Scientist: The starting design is a 72-residue minibinder against an ArsR family transcriptional regulator from Eubacteriales.

Target: MLREAKEVGDLLKVLSNENRLLIVCYLIKEPMNVTELNKKLDHLTQSALSQHLSILKAHKIVESNKNGLNTVYSIKDERVLKLIECLKDNYCPLDLK

Starting design: SEEEEDTEEERREKRRIIKEMRKIAKEFPKSEEIFMEMIDLLEAANAPVEVLKDALKFLQLLQKLRKRAESS

The predicted pose of the binder on its target:
Amino acid sequence: MLREAKEVGDLLKVLSNENRLLIVCYLIKEPMNVTELNKKLDHLTQSALSQHLSILKAHKIVESNKNGLNTVYSIKDERVLKLIECLKDNYCPLDLK
Amino acid sequence: SEEEEDTEEERREKRRIIKEMRKIAKEFPKSEEIFMEMIDLLEAANAPVEVLKDALKFLQLLQKLRKRAESS
């Protein structure tokens, strides 16, 4: 119980960032490379986006796989998939066409 | 440190944060059950104030993002 609460707390600390939460919402829908994500999150420089992805990867929330010269990111943590999936419809309007 | 008891001030702060989190959770009907389960877990574990503050910040961020989406 205490260990689970600490794990939940660590997860929420990483996800309590607007840009990281948006990244996760997009990656729940489909895997993407940095260029594709940056088109969705065009208020970020590519450097800032890469920094957020590095944080998400370090906490094992996302993973990266090489597809040729492209690096494709996807959700790794099944708990995040379940937690955020029930919310994605509420936050997909932030997709600001 | 692991068995550190809460002061009365810490207990009062935790109660305030938990009450606010439950109020926000009700604003998200599709996720209310999951959020209440999360809050129940944190309360039952007597999670440190810092953990409760992170959970509250997450829920407040969801409020902010929803309000922004409704405005656009």

How does it sit?

Colleague: Its second and third helices form the interface. On helix 2, Met38, Leu41, Leu42 and Ala45 cover the target's N-terminal stretch, while Phe35 meets target Leu83. On helix 3, Phe58, Leu61, Leu62 and Leu65 lie against target leucines, and Lys64 and Arg68 form salt bridges with target Glu18. All structures and outcomes here are computed predictions, not measurements. Each candidate is compared with its parent, the best design so far.

Scientist: What do L41N and A45I do in helix 2?

Colleague: That candidate scores far below the parent. Leu41 normally rests on target Glu4 and Ala5, and Ala45 on target Met1. With a polar group at 41 and a bulkier one at 45, no reliable binding arrangement emerges.

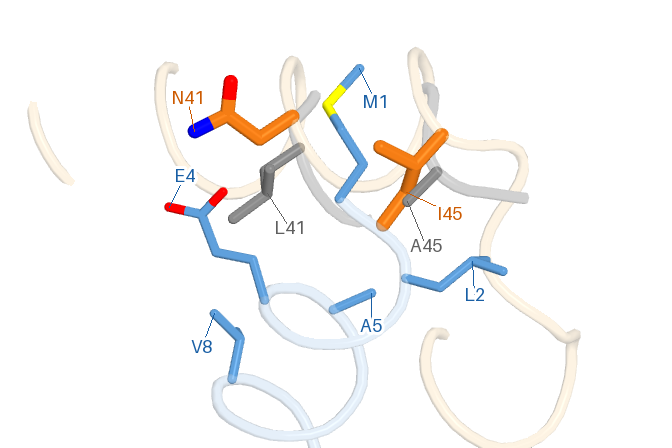
L41N and A45I near target Met1, Glu4 and Ala5, with old side chains gray, new ones orange and target residues blue. Only one of the repeated predictions is pictured each time, with dashes for its possible hydrogen bonds; the text counts only contacts that most of the models share.

Scientist: And L41H with A45N?

Colleague: Predicted binding is weaker. Asn45 still meets target Met1, but His41 only grazes target Glu4 and leaves Ala5. The polar ring probably covers this surface less well than leucine.

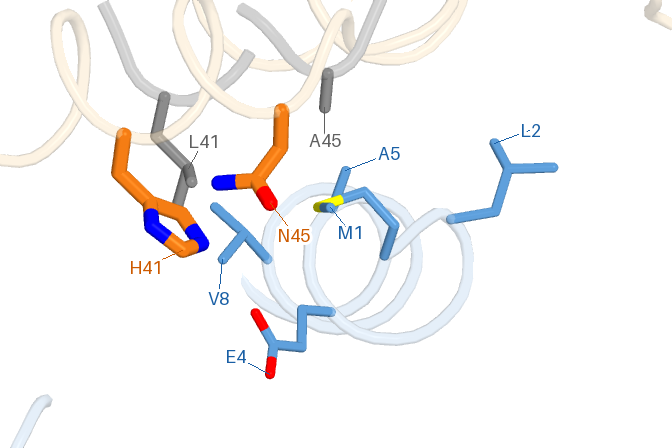
L41H and A45N beside target Met1, Glu4 and Ala5.

Scientist: What about two tyrosines, F28Y and L41Y?

Colleague: The predicted effect is negative. Tyr41 keeps leucine's partners, and Tyr28, in a loop, picks up target Tyr91. Elsewhere, binder Lys64 loses its salt bridge and Leu65 leaves target Leu21, which may outweigh the gains.

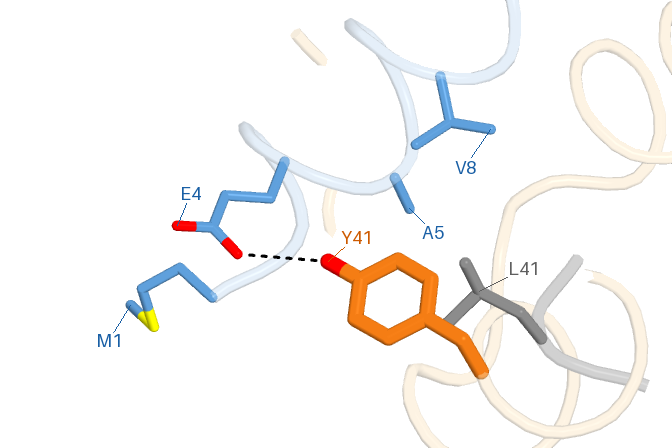
L41Y beside target Glu4, Ala5 and Val8.

Scientist: How do A55V and L65D fare in helix 3?

Colleague: They score far below the parent, and the binder cannot be placed with confidence. Ala55 originally just brushes target Leu12, while Leu65 lies against target Leu21. Aspartate plausibly clashes with both that nonpolar surface and the charge of target Glu18, though valine could contribute.

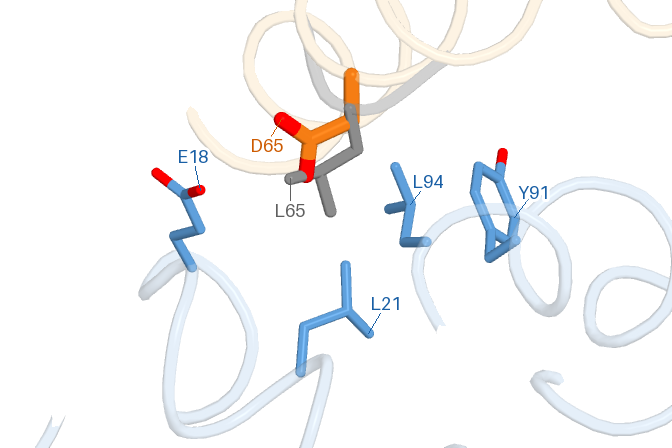
L65D overlaid on the parent's pose, near target Glu18 and Leu21.

Scientist: What happens with S72Q, at the binder's C-terminus?

Colleague: It scores above the parent and is carried forward. Neither serine nor glutamine holds a steady contact. Binder Leu65 trades target Leu21 for Tyr91, but the contacts don't clearly explain the gain.

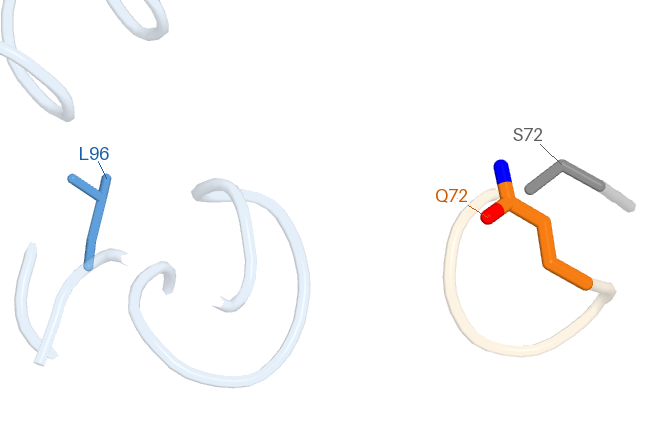
S72Q with target Leu96.

Scientist: Suppose that parent gets S31R and F58L.

Colleague: Predicted binding is much weaker, with no dependable pose. In the parent, Ser31 hydrogen-bonds to the backbone of target Cys86, and Phe58 covers target Leu12 and Leu15. Arginine may crowd the first site, or leucine underfill the second.

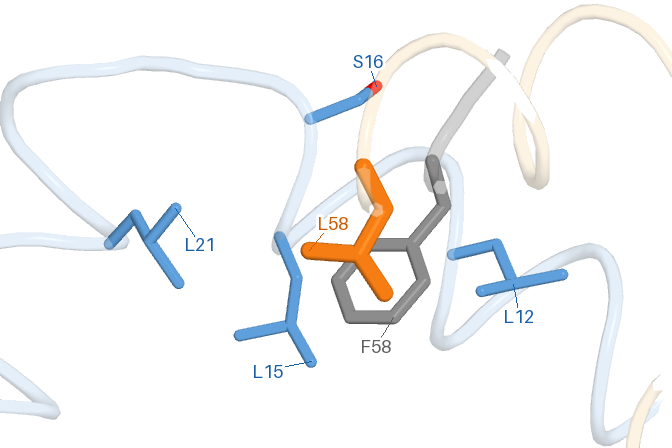
F58L among target Leu12, Leu15 and Leu21.

Scientist: What about L41R with A69Q?

Colleague: The predicted effect is strongly negative. Arg41 has no lasting partner, despite a charge that might seem to suit target Glu4, which leucine touches. Near the end of helix 3, Ala69 rests on target Asn90, whereas glutamine only skims that loop.

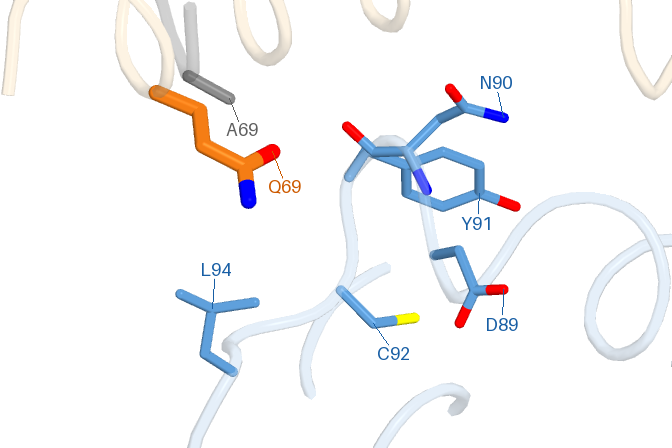
A69Q near target Asn90, Tyr91 and Cys92.

Scientist: And A45I alone?

Colleague: It scores far below the parent. Alanine fits against target Met1, but isoleucine leaves the binder's placement uncertain. Room for a branched side chain is probably lacking, which could also explain the earlier result with L41N.

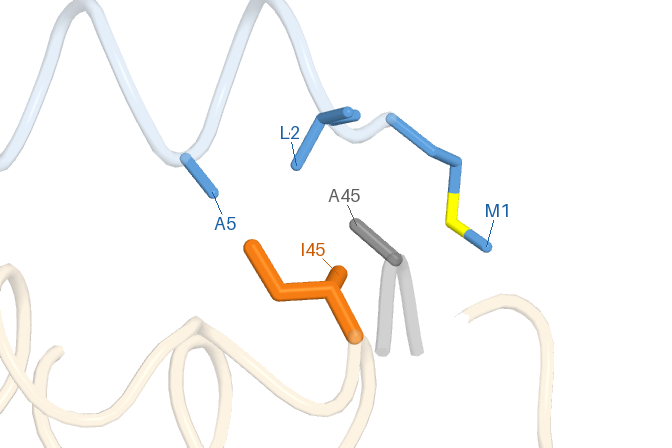
A45I beside target Met1, Leu2 and Ala5.

Scientist: How does a candidate with E4A and L65F do?

Colleague: Its predicted binding is stronger, so both swaps stay. Binder position 4 has no steady contact either way. Leu65 touches target Glu18 and Tyr91, while Phe65 reaches target Glu18, Leu21, Leu22, Cys25, Leu87 and Pro93. The broad ring appears to fill a largely hydrophobic pocket, making it the likelier contributor, although it isn't tested alone.

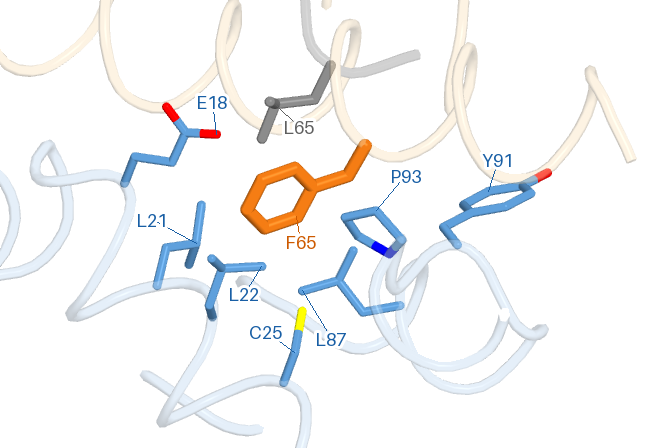
L65F among target Leu21, Leu22, Cys25, Leu87 and Pro93.

Scientist: What do E33K and S71A change?

Colleague: The predicted effect is about neutral, and the parent stays. Neither helical position engages the target steadily before or after, which may be why even a charge reversal is tolerated.

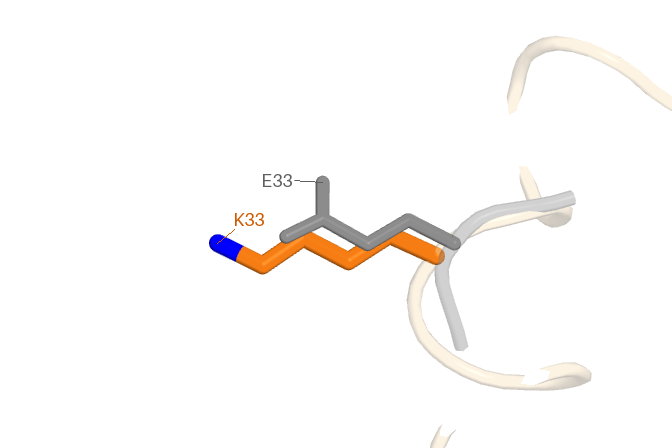
E33K, with no target residue close enough to draw.

Scientist: What about F35L with L61A?

Colleague: This candidate scores far below the parent. Leu35 hardly reaches target Leu83, the ring's former partner. Leu61 spans target Ser16, Asn17, Glu18 and Leu21, whereas alanine only brushes Ser16 and Leu21. The binder also shifts, suggesting that trimming both helices removes support.

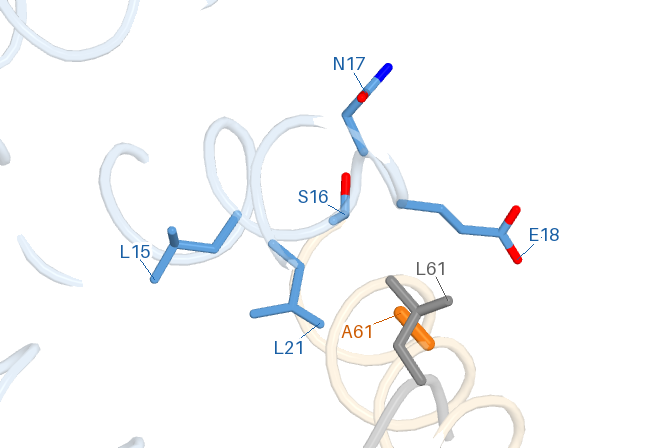
L61A near target Ser16, Asn17, Glu18 and Leu21.

Scientist: And M38G with L61F?

Colleague: Predicted binding is far weaker, and no trustworthy pose results. Glycine removes the side chain lying on target Leu12 and may loosen helix 2, while phenylalanine may be too bulky at 61. Their effects can't be separated.

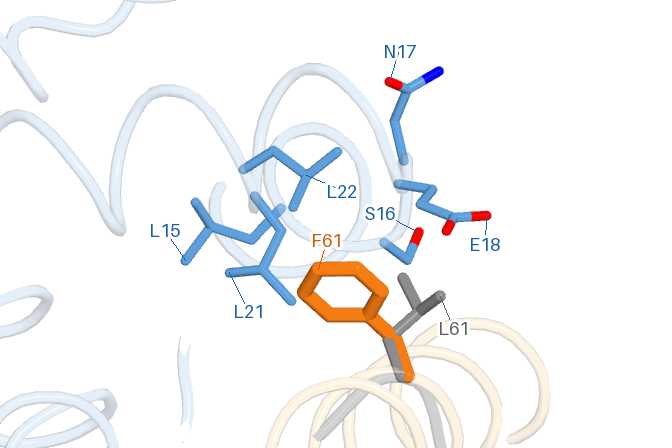
L61F overlaid on the parent's pose, near target Ser16, Glu18 and Leu21.

Scientist: What happens with V51T and F65L?

Colleague: The pair scores below the parent. Either residue at 51 just grazes target Gly9, but leucine at 65 retains only target Leu21 from the ring's pocket. That supports the inference that phenylalanine fills it better.

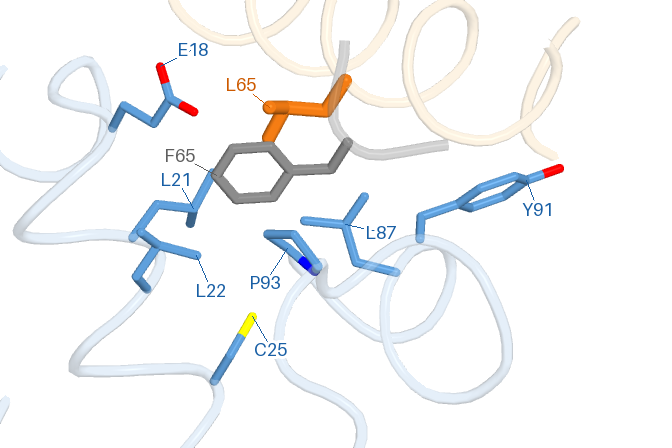
F65L among target Leu21, Leu22, Leu87 and Pro93.

Scientist: How about F28M and A44L?

Colleague: Their predicted effect is negative. Phe28 touches target Cys86 and Tyr91, while methionine keeps only Tyr91, and Leu44 finds no steady partner. Binder Lys30 also loses a salt bridge to target Asp89, so rearrangement around the loop may be responsible.

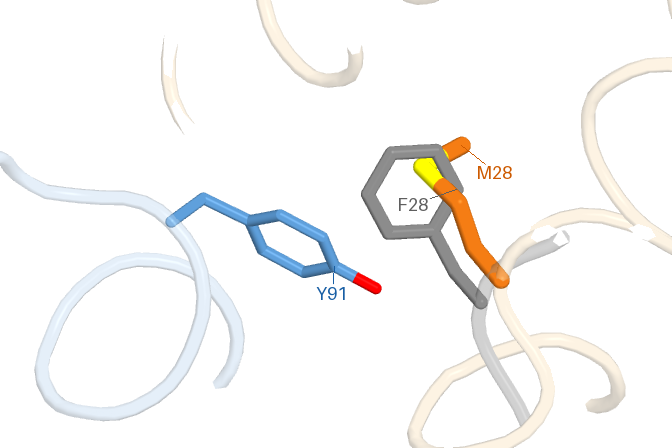
F28M beside target Tyr91, with the parent overlaid on the candidate's pose.

Scientist: What does F58R do by itself?

Colleague: It makes predicted binding much weaker, leaving no credible placement. Phe58 sits among target Leu12, Leu15, Leu21 and Ile84. Arginine would bring a charge into that oily patch, where shedding its water is probably costly.

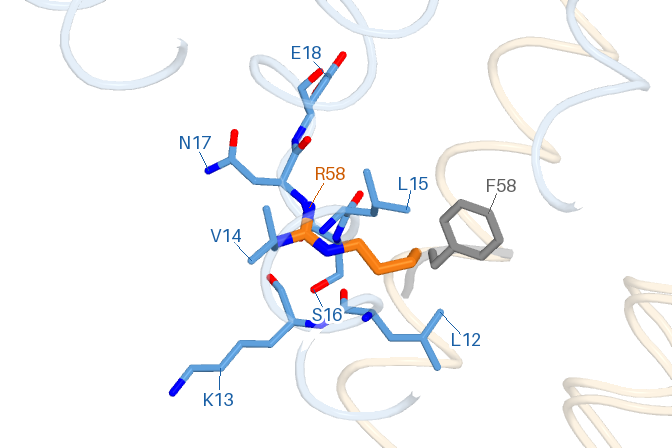
F58R overlaid on the parent's pose, near target Leu12 and Leu15.

Scientist: And two methionines in helix 3, R66M and A69M?

Colleague: They score below the parent. Both positions keep touching target Tyr91, and Met69 adds target Asn90. However, binder Phe28 loses target Tyr91 and binder Arg68 loses target Pro93, which may cost more than the additions bring.

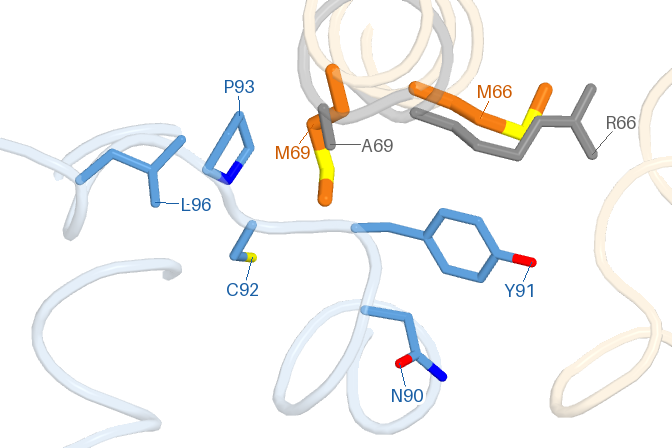
R66M and A69M near target Asn90, Tyr91 and Pro93.

Scientist: What if R66M comes with A47S?

Colleague: Then predicted binding is stronger, and this becomes the parent. Arg66 lies on target Tyr91, whereas Met66 meets target Leu87 and Asn90, plausibly a good setting for a flexible nonpolar chain. In a loop, Ser47 gains a faint touch on target Ala5. Methionine occurs in the previous candidate too, so its value may depend on context, and neither swap earns sole credit.

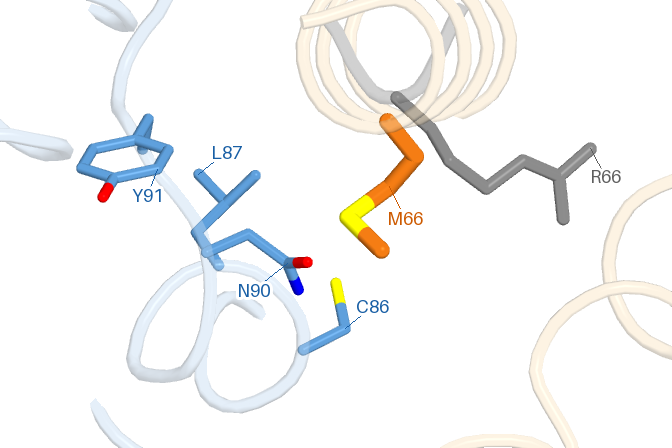
R66M near target Leu87, Asn90 and Tyr91.

Scientist: How do L41I and F65T fare on that parent?

Colleague: The predicted effect is large and negative. Ile41 keeps most of leucine's partners but loses target Leu2. Thr65 gives up the ring's pocket and touches only target Tyr91. The vacated pocket is a likely cause, and both new residues branch near the backbone, which helices tend to disfavor.

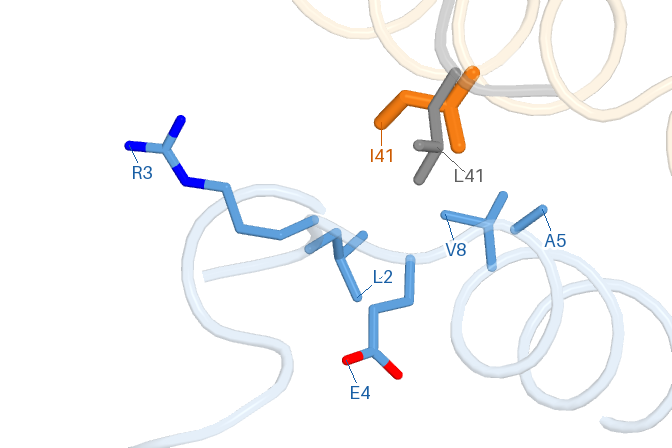
L41I beside target Leu2, Arg3, Glu4, Ala5 and Val8.

Scientist: What about L61H with R68I?

Colleague: That candidate scores far below the parent. His61 gains a hydrogen bond to the backbone of target Ser16 but loses target Asn17 and Leu21. Ile68 drops arginine's contacts with target Pro93 and Leu96. The new bond apparently cannot repay the lost packing.

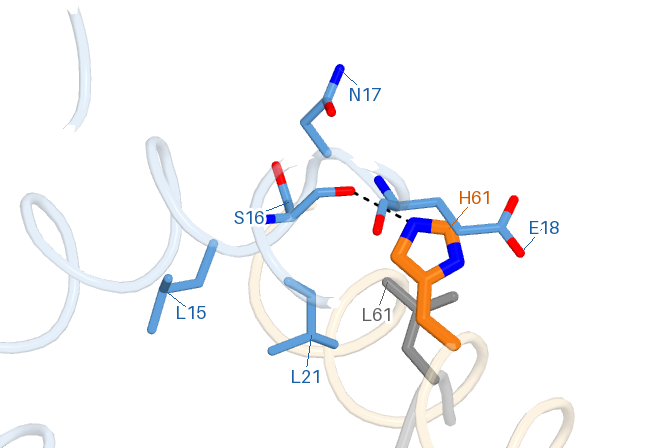
L61H near target Ser16, Asn17, Glu18 and Leu21.

Scientist: Which design comes out best overall?

Colleague: The one carrying E4A, A47S, L65F, R66M and S72Q. It scores far above the start, and its interface is predicted with confidence.

Final design: SEEAEDTEEERREKRRIIKEMRKIAKEFPKSEEIFMEMIDLLEAANSPVEVLKDALKFLQLLQKFMKRAESQ

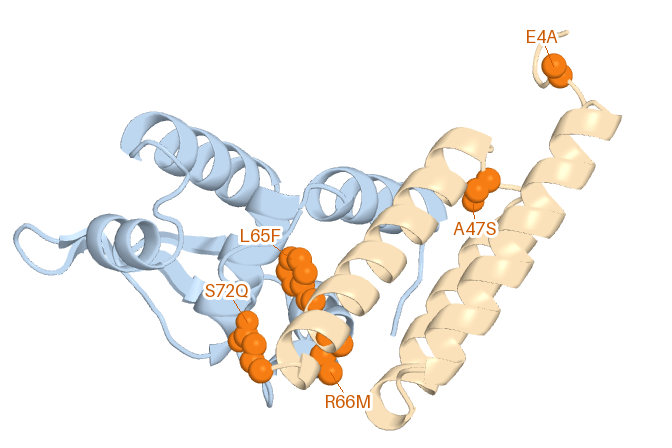
The final complex, with the target pale blue, the binder pale orange and side chains that differ from the start as orange spheres.

Scientist: So what does this target want from a binder?

Colleague: The predictions favor a closely fitted hydrophobic face across two helices. On helix 3, that means Phe58 against target Leu12, Leu15 and Ile84, Leu61 beside target Ser16 and Leu21, and Phe65 in the pocket lined by target Leu21, Leu22, Leu87 and Pro93. Binder Leu62 and Met66 extend the face over target Leu87, with methionine favored in combination with Ser47. At the edge, Lys64 pairs with target Glu18, and the long Arg68 reaches the target's tail.

On helix 2, they favor keeping Phe35, Met38 and Leu41 for nonpolar packing and a small alanine at 45, along with Phe28 in the preceding loop. They disfavor arginine at 58 and isoleucine at 45, each shown by a single swap. Paired swaps also suggest avoiding polar replacements at 41 and 61, and smaller side chains at 58, 61 and 65.